# Designing a nanobody against a Tenacibaculum GIY-YIG nuclease family protein

The target is a GIY-YIG nuclease family protein from Tenacibaculum: MLNKYVVYIITNKNKTTLYIGVTNNLQKRLSQHYFDSEHAKKSFAGKYNCYYLIYYEAFETINEAIHREKELKKWSREKKENLINCFNPEWRFLNNEVF

The starting nanobody, numbered sequentially along its chain: QVQLQESGGGLVQPGGSLRLSCAASGSISDRDHMGWYRQVPGKERELVATIQGSDFTLFADSARGRFTISRGNAKNTVYLQMNNLKPEDTAVYYCWSARSGSDPSRTWGQGTQVTVSS

This is the structural model for those sequences.
Amino acid sequence: MLNKYVVYIITNKNKTTLYIGVTNNLQKRLSQHYFDSEHAKKSFAGKYNCYYLIYYEAFETINEAIHREKELKKWSREKKENLINCFNPEWRFLNNEVF
Amino acid sequence: QVQLQESGGGLVQPGGSLRLSCAASGSISDRDHMGWYRQVPGKERELVATIQGSDFTLFADSARGRFTISRGNAKNTVYLQMNNLKPEDTAVYYCWSARSGSDPSRTWGQGTQVTVSS
């Protein structure tokens, strides 16, 4: 089972767009992003087909997770890529492996 | 600076079990990822399992259902329990950690050989 609060990074198939989110249920949120990419083009995930999980951090409190989400959103692309490369250097799509 | 010390590799028959251990020296936080990769000669290094905190885990398809990963109470040690081992599990197993935070970094252990052969 997943921890309470997760900051995550998803990308599109070509790995050109990054989206940072926070959730209290990673499995449910990833399913929502997939549904949006297939049916609802208005959301960021739907417009850019962004639903492939490549990075995550779990937190015990929502305040820690929100603080981290805001920090990551301020980072340059290069700094985000370095974070991802430390954890997931192959940029594997982790959606089926976290479940 | 973190250093990783692996143990528990060896020779085992098909269907057997092994438990790998990885002890970290230095500071490891709940936010850091730790885990295992493996490398078969002539192939790319592949992820086996990761853990963050005590119970936020990820498994490659090849490991799911047969392997479990856990972290010691002090958070500096990670264990990989490998059950129902098959010849295709033969590889060098590397412990690794990925420090998160404002200055991300990655550390590898030296590797430990696991050989599954009759």

Every structure and outcome here is computed, and none rests on a binding measurement.

## Binder position 58 and the end of CDR3

Would you keep the L58V/S105N mutant or drop it? Drop it; predicted binding suffers. In CDR2, the shorter Val58 still meets the target's Tyr56, Glu97 and Val98, but no longer reaches its Leu94. In CDR3, Asn105 only grazes target Cys86, as serine did. Binder Phe59 also loses a backbone hydrogen bond to target Glu97. The starting design remains the parent, the best design so far, on which each mutant is built.

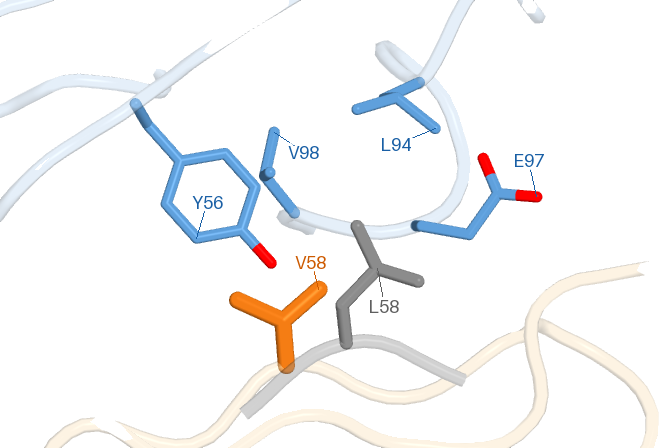
L58V beside target Tyr56, Leu94, Glu97 and Val98, with the old side chain gray, the new one orange and target residues blue. In every panel, a dashed line is a polar contact in that particular model; the description keeps to bonds found in a majority of the models.

Might L58V/R106N be expected to bind more poorly? No; it should bind better, and it becomes the parent. Binder Arg106 lay against target Cys86 and Pro89, whereas the compact amide of Asn106 hydrogen-bonds to the Cys86 backbone. Binder Arg45 gains a salt bridge to target Glu90. Since both mutants so far contain Val58, their difference probably lies in CDR3.

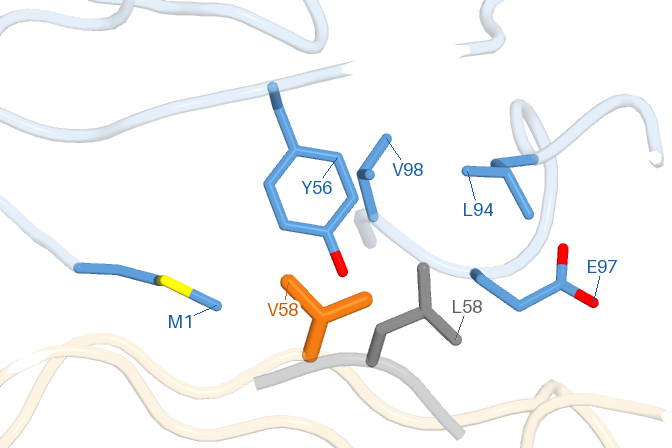
L58V with target Tyr56, Leu94, Glu97 and Val98.

## Around target Tyr56 and Cys86

Is T50W/W96V/G101D predicted to reduce binding? Yes, severely, and no reliable complex emerges. In the parent, Thr50 hydrogen-bonds to target Tyr56, Trp96 holds target Cys86 and Phe87, and the Gly101 backbone bonds to target Arg68. Crowding at binder position 50 or a hollow at 96 could each be responsible.

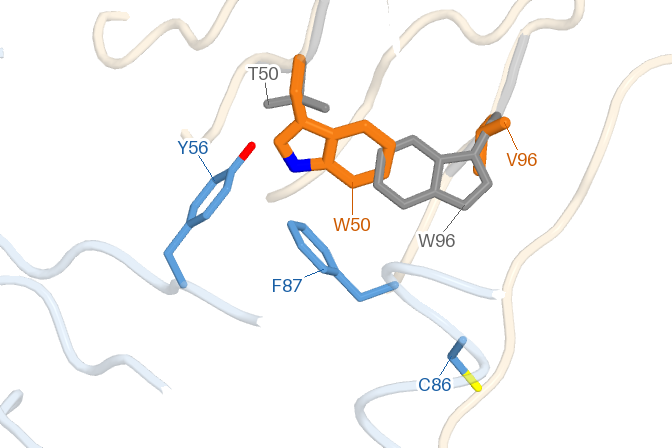
T50W and W96V laid onto the parent's pose, near target Tyr56, Cys86 and Phe87.

What happens to predicted binding with Q52V/F56I/P104Y? It falls steeply, again without a trustworthy pose. Valine cannot make the side-chain hydrogen bond that binder Gln52 offers the target's Ala58 backbone. Isoleucine lacks the flat ring that binder Phe56 lays against target Lys4, Val6, Tyr56 and Ala58. Tyrosine may be too large where binder Pro104 meets target Trp75, Leu83 and Cys86.

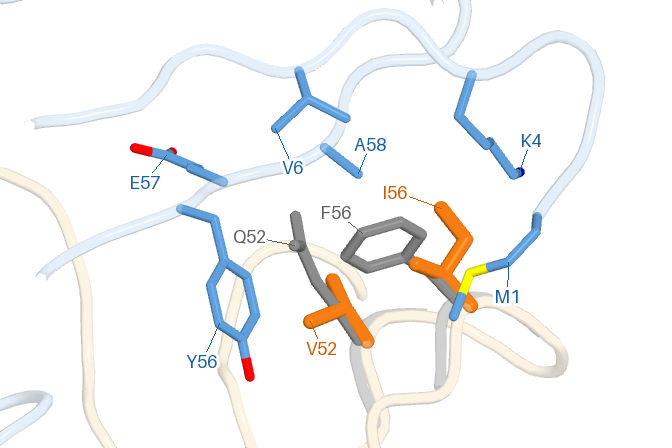
F56I and Q52V laid onto the parent's pose, near target Val6, Tyr56, Glu57 and Ala58.

Can you tell how modelled binding shifts, if at all, with T50V/F56W/P104W/S105M? It shifts far downward. Binder Trp56 keeps the old partners, Trp104 adds target Lys79 and Asn82, and Met105 remains peripheral. But Val50, lacking threonine's hydroxyl, gives up the bond to target Tyr56, and binder Tyr37, Trp96 and Ser100 lose hydrogen bonds too. Extra bulk apparently cannot replace well-placed polar contacts.

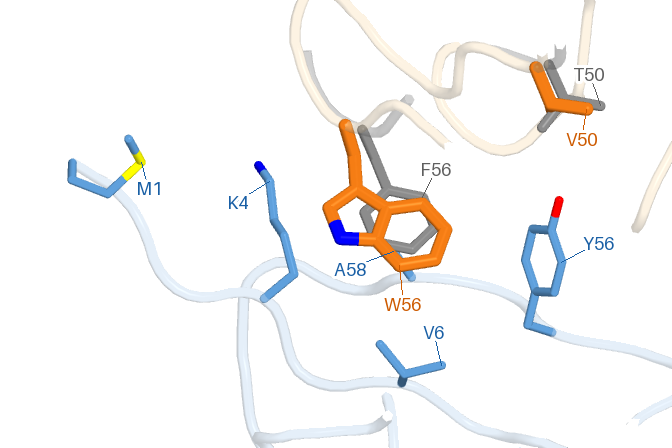
F56W and T50V with target Lys4, Val6, Tyr56 and Ala58.

## The CDR3 loop and target Arg68

Would you keep F59D/G101E/P104E/N106P or drop it? Drop it; predicted binding suffers badly, and the model cannot place the binder with confidence. Binder Asp59 brings a negative charge near target Glu97, and Glu104 brings another to a largely nonpolar patch. Glu101 replaces a flexible glycine beside target Arg68, while Pro106 cannot donate the hydrogen bond to target Cys86. Any of these might contribute.

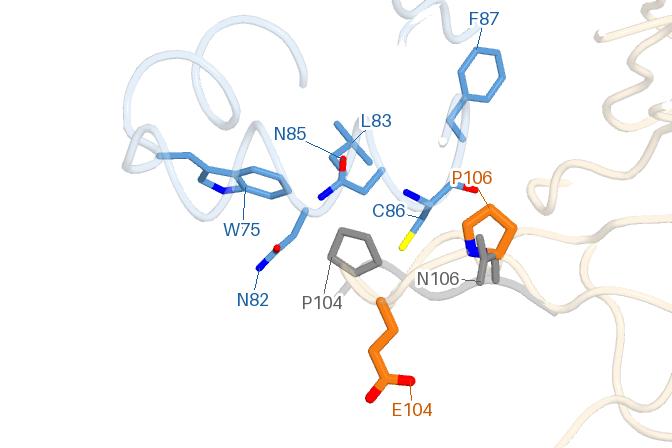
P104E and N106P laid onto the parent's pose, near target Trp75, Leu83 and Cys86.

Might S54L/S100P/G101S/S102P be expected to bind more poorly? No; better binding is expected, and all four mutations pass into the parent. Binder Pro100 trades serine's hydrogen bond to target Glu57 for close packing and keeps its backbone bond to target Arg68, which Ser101 also bonds. Pro102 and Leu54 touch little or nothing. Binder Asp103 gains a salt bridge to target Lys79, and His33 a hydrogen bond to target Tyr55. The prolines may stiffen CDR3 in a useful shape, though no mutation is tested alone.

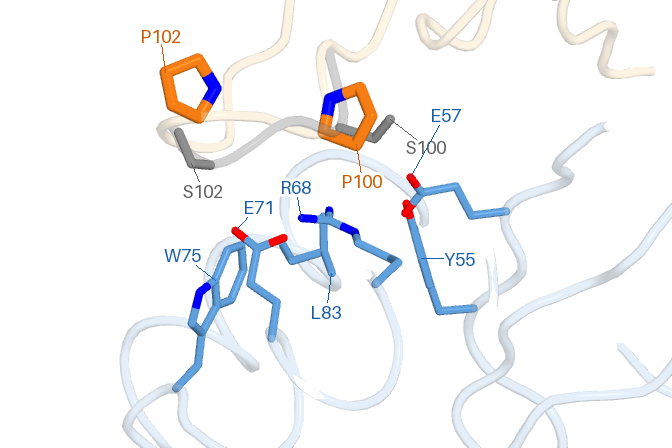
S100P and S102P with target Glu57, Arg68 and Trp75.

Is P100D/N106F predicted to reduce binding? Yes, sharply, leaving no dependable pose. Binder Asp100 removes proline's restraint and would set an acid beside target Glu57. Phe106 has no side-chain donor for the target's Cys86 backbone. Both are plausible costs.

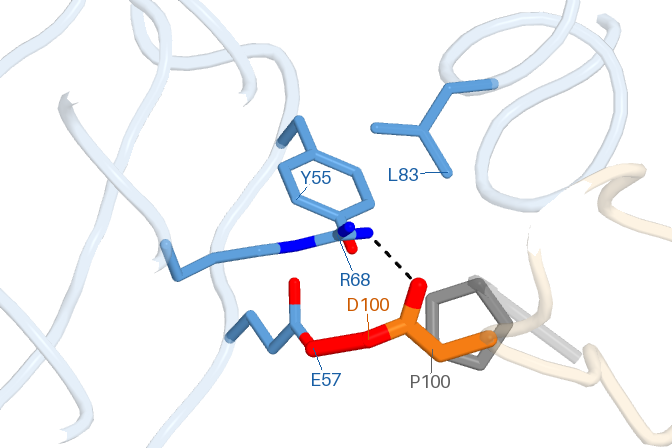
P100D near target Tyr55, Glu57, Arg68 and Leu83.

## Binder positions 56, 96 and 104

What happens to predicted binding with F56T/P104D? It drops a long way. Binder Thr56 retains target Tyr56 and Ala58 but loses Met1, Lys4 and Val6. Binder Asp104 merely brushes target Cys86, where proline engaged Trp75, Asn82 and Leu83. Two nonpolar contact patches shrink at once, which probably explains the fall.

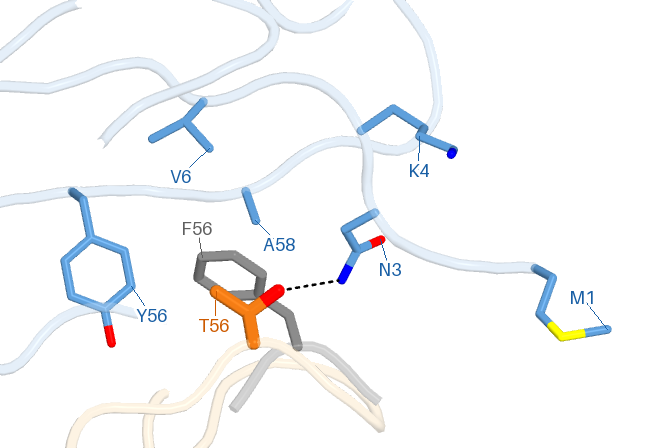
F56T with target Met1, Lys4, Val6, Tyr56 and Ala58.

How does modelled binding shift, if at all, with F59M/W96Y/S105D? It shifts downward. Binder positions 59 and 105 hardly meet the target before or after. Binder Tyr96 still rests against target Phe87, but the hydrogen bond from Trp96 to the target's Cys86 backbone is gone, making this the likeliest cause.

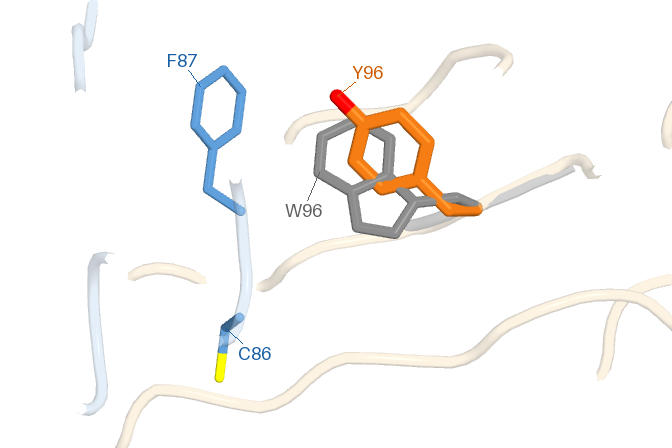
W96Y with target Cys86 and Phe87.

## Binder positions 52 and 58

Would you keep Q52T/V58N or drop it? Drop it; predicted binding suffers heavily. Binder Thr52 loses glutamine's contacts with target Glu57 and Ala58. Binder Asn58 keeps only target Glu97, leaving Tyr56 and Val98, hydrophobic neighbors that probably suit a polar amide poorly. New contacts from binder Leu54 do not compensate.

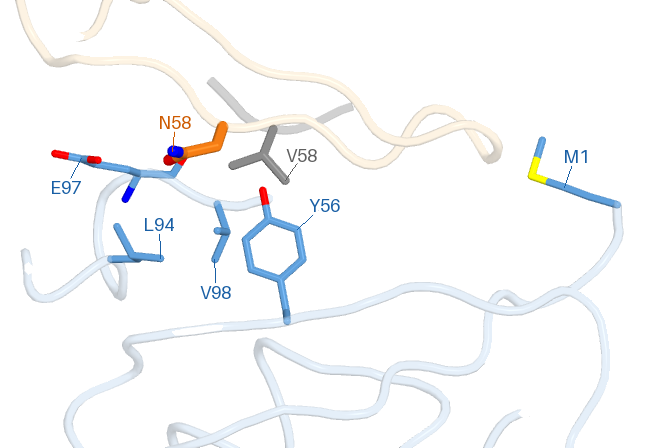
V58N with target Tyr56, Glu97 and Val98.

Might V58L/P102S/N106S be expected to bind more poorly? Yes, poorer binding is expected. Binder Leu58 meets target Tyr56 and Val98 but loses Glu97. Ser102 gains a backbone bond to target Lys79, yet gives up proline's rigidity. Ser106 still touches target Cys86 without asparagine's hydrogen bond, perhaps because it is too short.

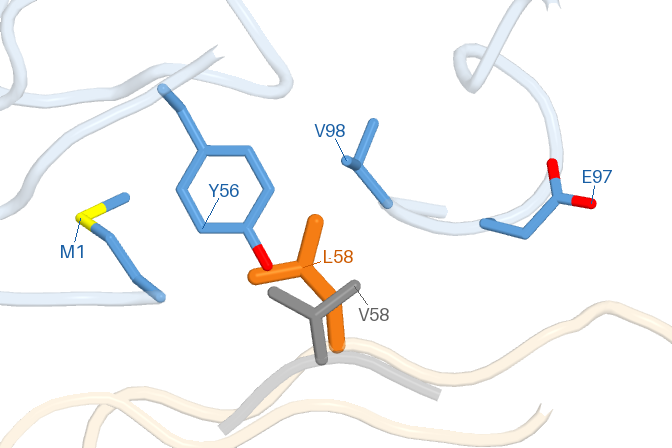
V58L with target Tyr56, Glu97 and Val98.

Is D30S/Q52A/V58L predicted to reduce binding? Yes, greatly. Binder position 30, in CDR1, has no stable partner either way, and Leu58 keeps valine's neighbors. Binder Ala52 settles against target Tyr56, surrendering Glu57 and the hydrogen bond to Ala58. The salt bridge from binder Asp55 to target Lys4 also disappears.

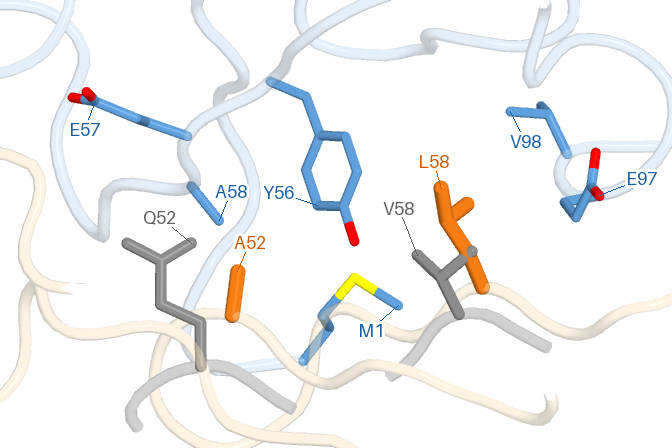
V58L and Q52A with target Tyr56, Glu57, Ala58, Glu97 and Val98.

What happens to predicted binding with just Q52A/V58L? It again falls steeply, so D30S is not needed for the loss. Binder Ala52 and Leu58 make the same contacts as in the previous mutant, and binder His33 again loses its bond to target Tyr55. Losing glutamine's hydrogen bond may matter, but Ala52 has not been separated from Leu58.

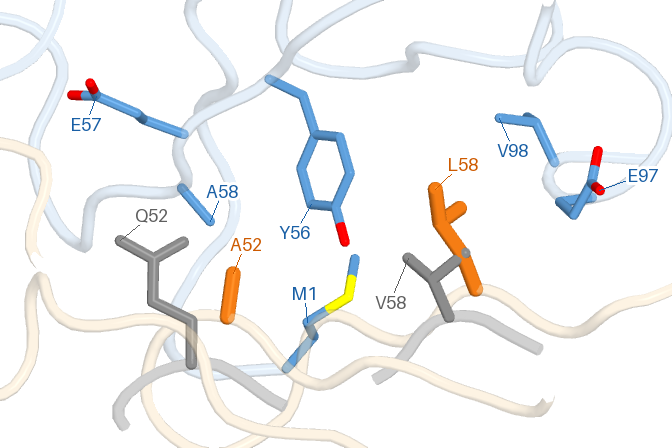
V58L and Q52A beside target Tyr56, Glu57, Ala58, Glu97 and Val98.

## From target Leu83 to the target's N-terminus

Can you tell how modelled binding shifts with F59W/P104I/N106R? It shifts far downward. Binder Trp59 makes a backbone bond with target Glu97, and Arg106 bonds to the target's Asn85 backbone in place of Cys86. However, Ile104 loses proline's contacts with target Trp75, Asn82 and Leu83, and binder Ser101 and Asp103 release target Arg68 and Lys79. Isoleucine is hydrophobic too, so proline's shape may be what counts.

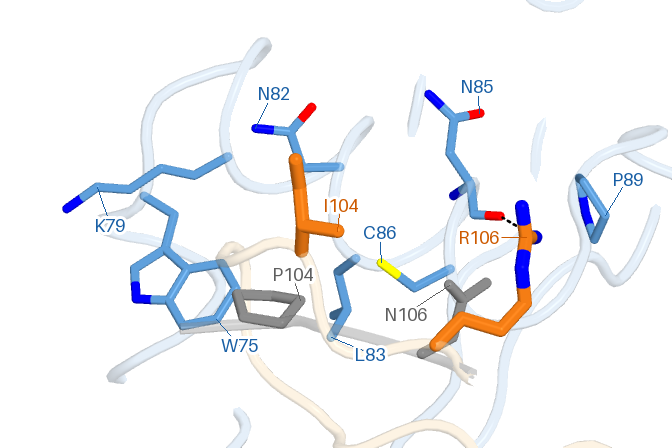
N106R and P104I with target Trp75, Asn82, Leu83, Asn85, Cys86 and Pro89.

Would you keep Q52A/D55S/A98F or drop it? Keep it; predicted binding improves, making this the parent. The binder shifts its pose. Its Phe98 fills space against target Tyr55, Cys86 and Phe87, where alanine made little contact. Its Ser55 exchanges aspartate's salt bridge with target Lys4, and the like charge near Glu60, for hydrogen bonds with target Leu2 and Asn3.

Binder Ala52 again meets target Tyr56, so losing Gln52 is tolerable in this setting. Phe98 or Ser55 may outweigh that loss, or Leu58 may have caused much of the earlier harm.

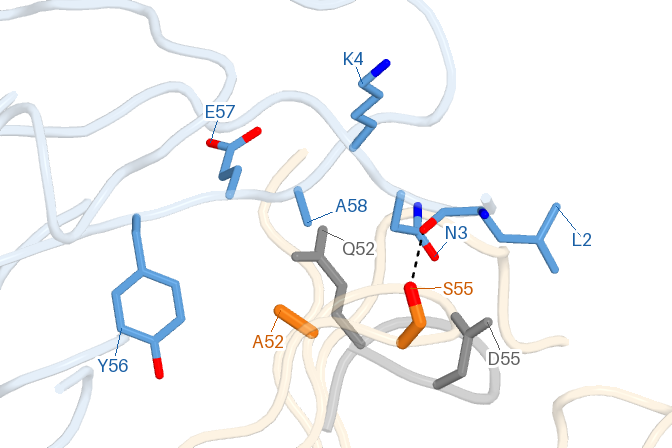
D55S and Q52A with target Leu2, Asn3, Lys4, Tyr56 and Ala58.

## CDR1 and its neighbors

Might R31F/H33W/F98L/P104H be expected to bind more poorly? Yes, far poorer binding is expected, with no credible pose. Binder Phe31 cannot form arginine's salt bridge to target Glu57, and Trp33 may crowd the spot where histidine bonds to the target's Tyr56 backbone. Leu98 removes the ring beside target Tyr55 and Phe87, and His104 replaces the proline beside target Leu83. Their separate effects are unknown.

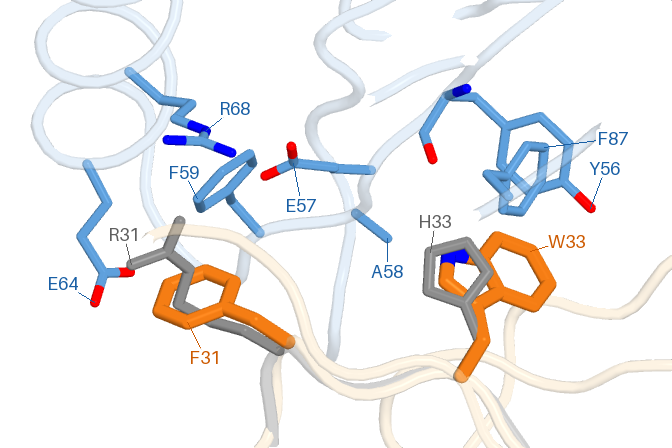
R31F and H33W laid onto the parent's pose, near target Tyr56, Glu57, Phe59 and Phe87.

Is D30N/S55R/F56D predicted to reduce binding? Yes, by a wide margin, and the pose moves. Binder Asn30 removes a like charge near target Glu60, but Arg55 loses serine's hydrogen bonds. Binder Asp56 forms a salt bridge with target Lys4 while abandoning Val6, Leu26, Tyr56 and Ala58, and binder His33 comes away from the target. An ion pair seems a poor trade for that hydrophobic contact.

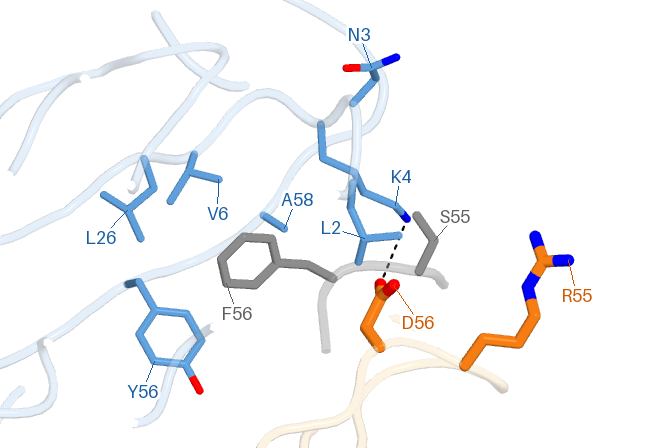
F56D and S55R with target Leu2, Asn3, Lys4, Val6, Leu26, Tyr56 and Ala58.

## What the target wants

The best design carries Q52A/S54L/D55S/L58V/A98F/S100P/G101S/S102P/R106N. It has a confidently modelled interface and is predicted to bind far better than the start.

Its sequence is: QVQLQESGGGLVQPGGSLRLSCAASGSISDRDHMGWYRQVPGKERELVATIAGLSFTVFADSARGRFTISRGNAKNTVYLQMNNLKPEDTAVYYCWSFRPSPDPSNTWGQGTQVTVSS

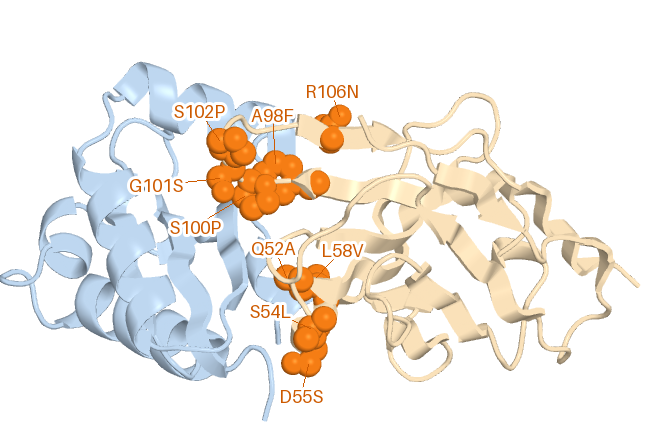
The final complex, with the target pale blue, the binder pale orange and the side chains that differ from the start as orange spheres.

The predictions favor a binder that covers two nonpolar patches. Around target Tyr56, they favor Phe56 and the small hydrophobic Val58 in CDR2. Around target Leu83, Cys86 and Phe87, they favor Trp96, Phe98 and Pro104 in CDR3, with Pro100 and Pro102 possibly holding the loop in shape.

Around those patches, the favored side chains are polar and precisely placed. Binder His33 and Thr50 bond to target Tyr56, Arg31 pairs with target Glu57, Ser55 reaches the target's N-terminal backbone, and Asn106 bonds to the target's Cys86 backbone. Alanine at binder position 52 is supported only alongside Ser55, Val58 and Phe98.

The predictions argue against charges in the nonpolar patches, an acid beside target Glu57, and loss of the hydroxyl at binder position 50. Every mutant that replaces binder Phe56 or Pro104 is predicted to bind far worse, even with another hydrophobic residue. Because mutations always come in groups, these preferences are inferences, best supported where several mutants agree.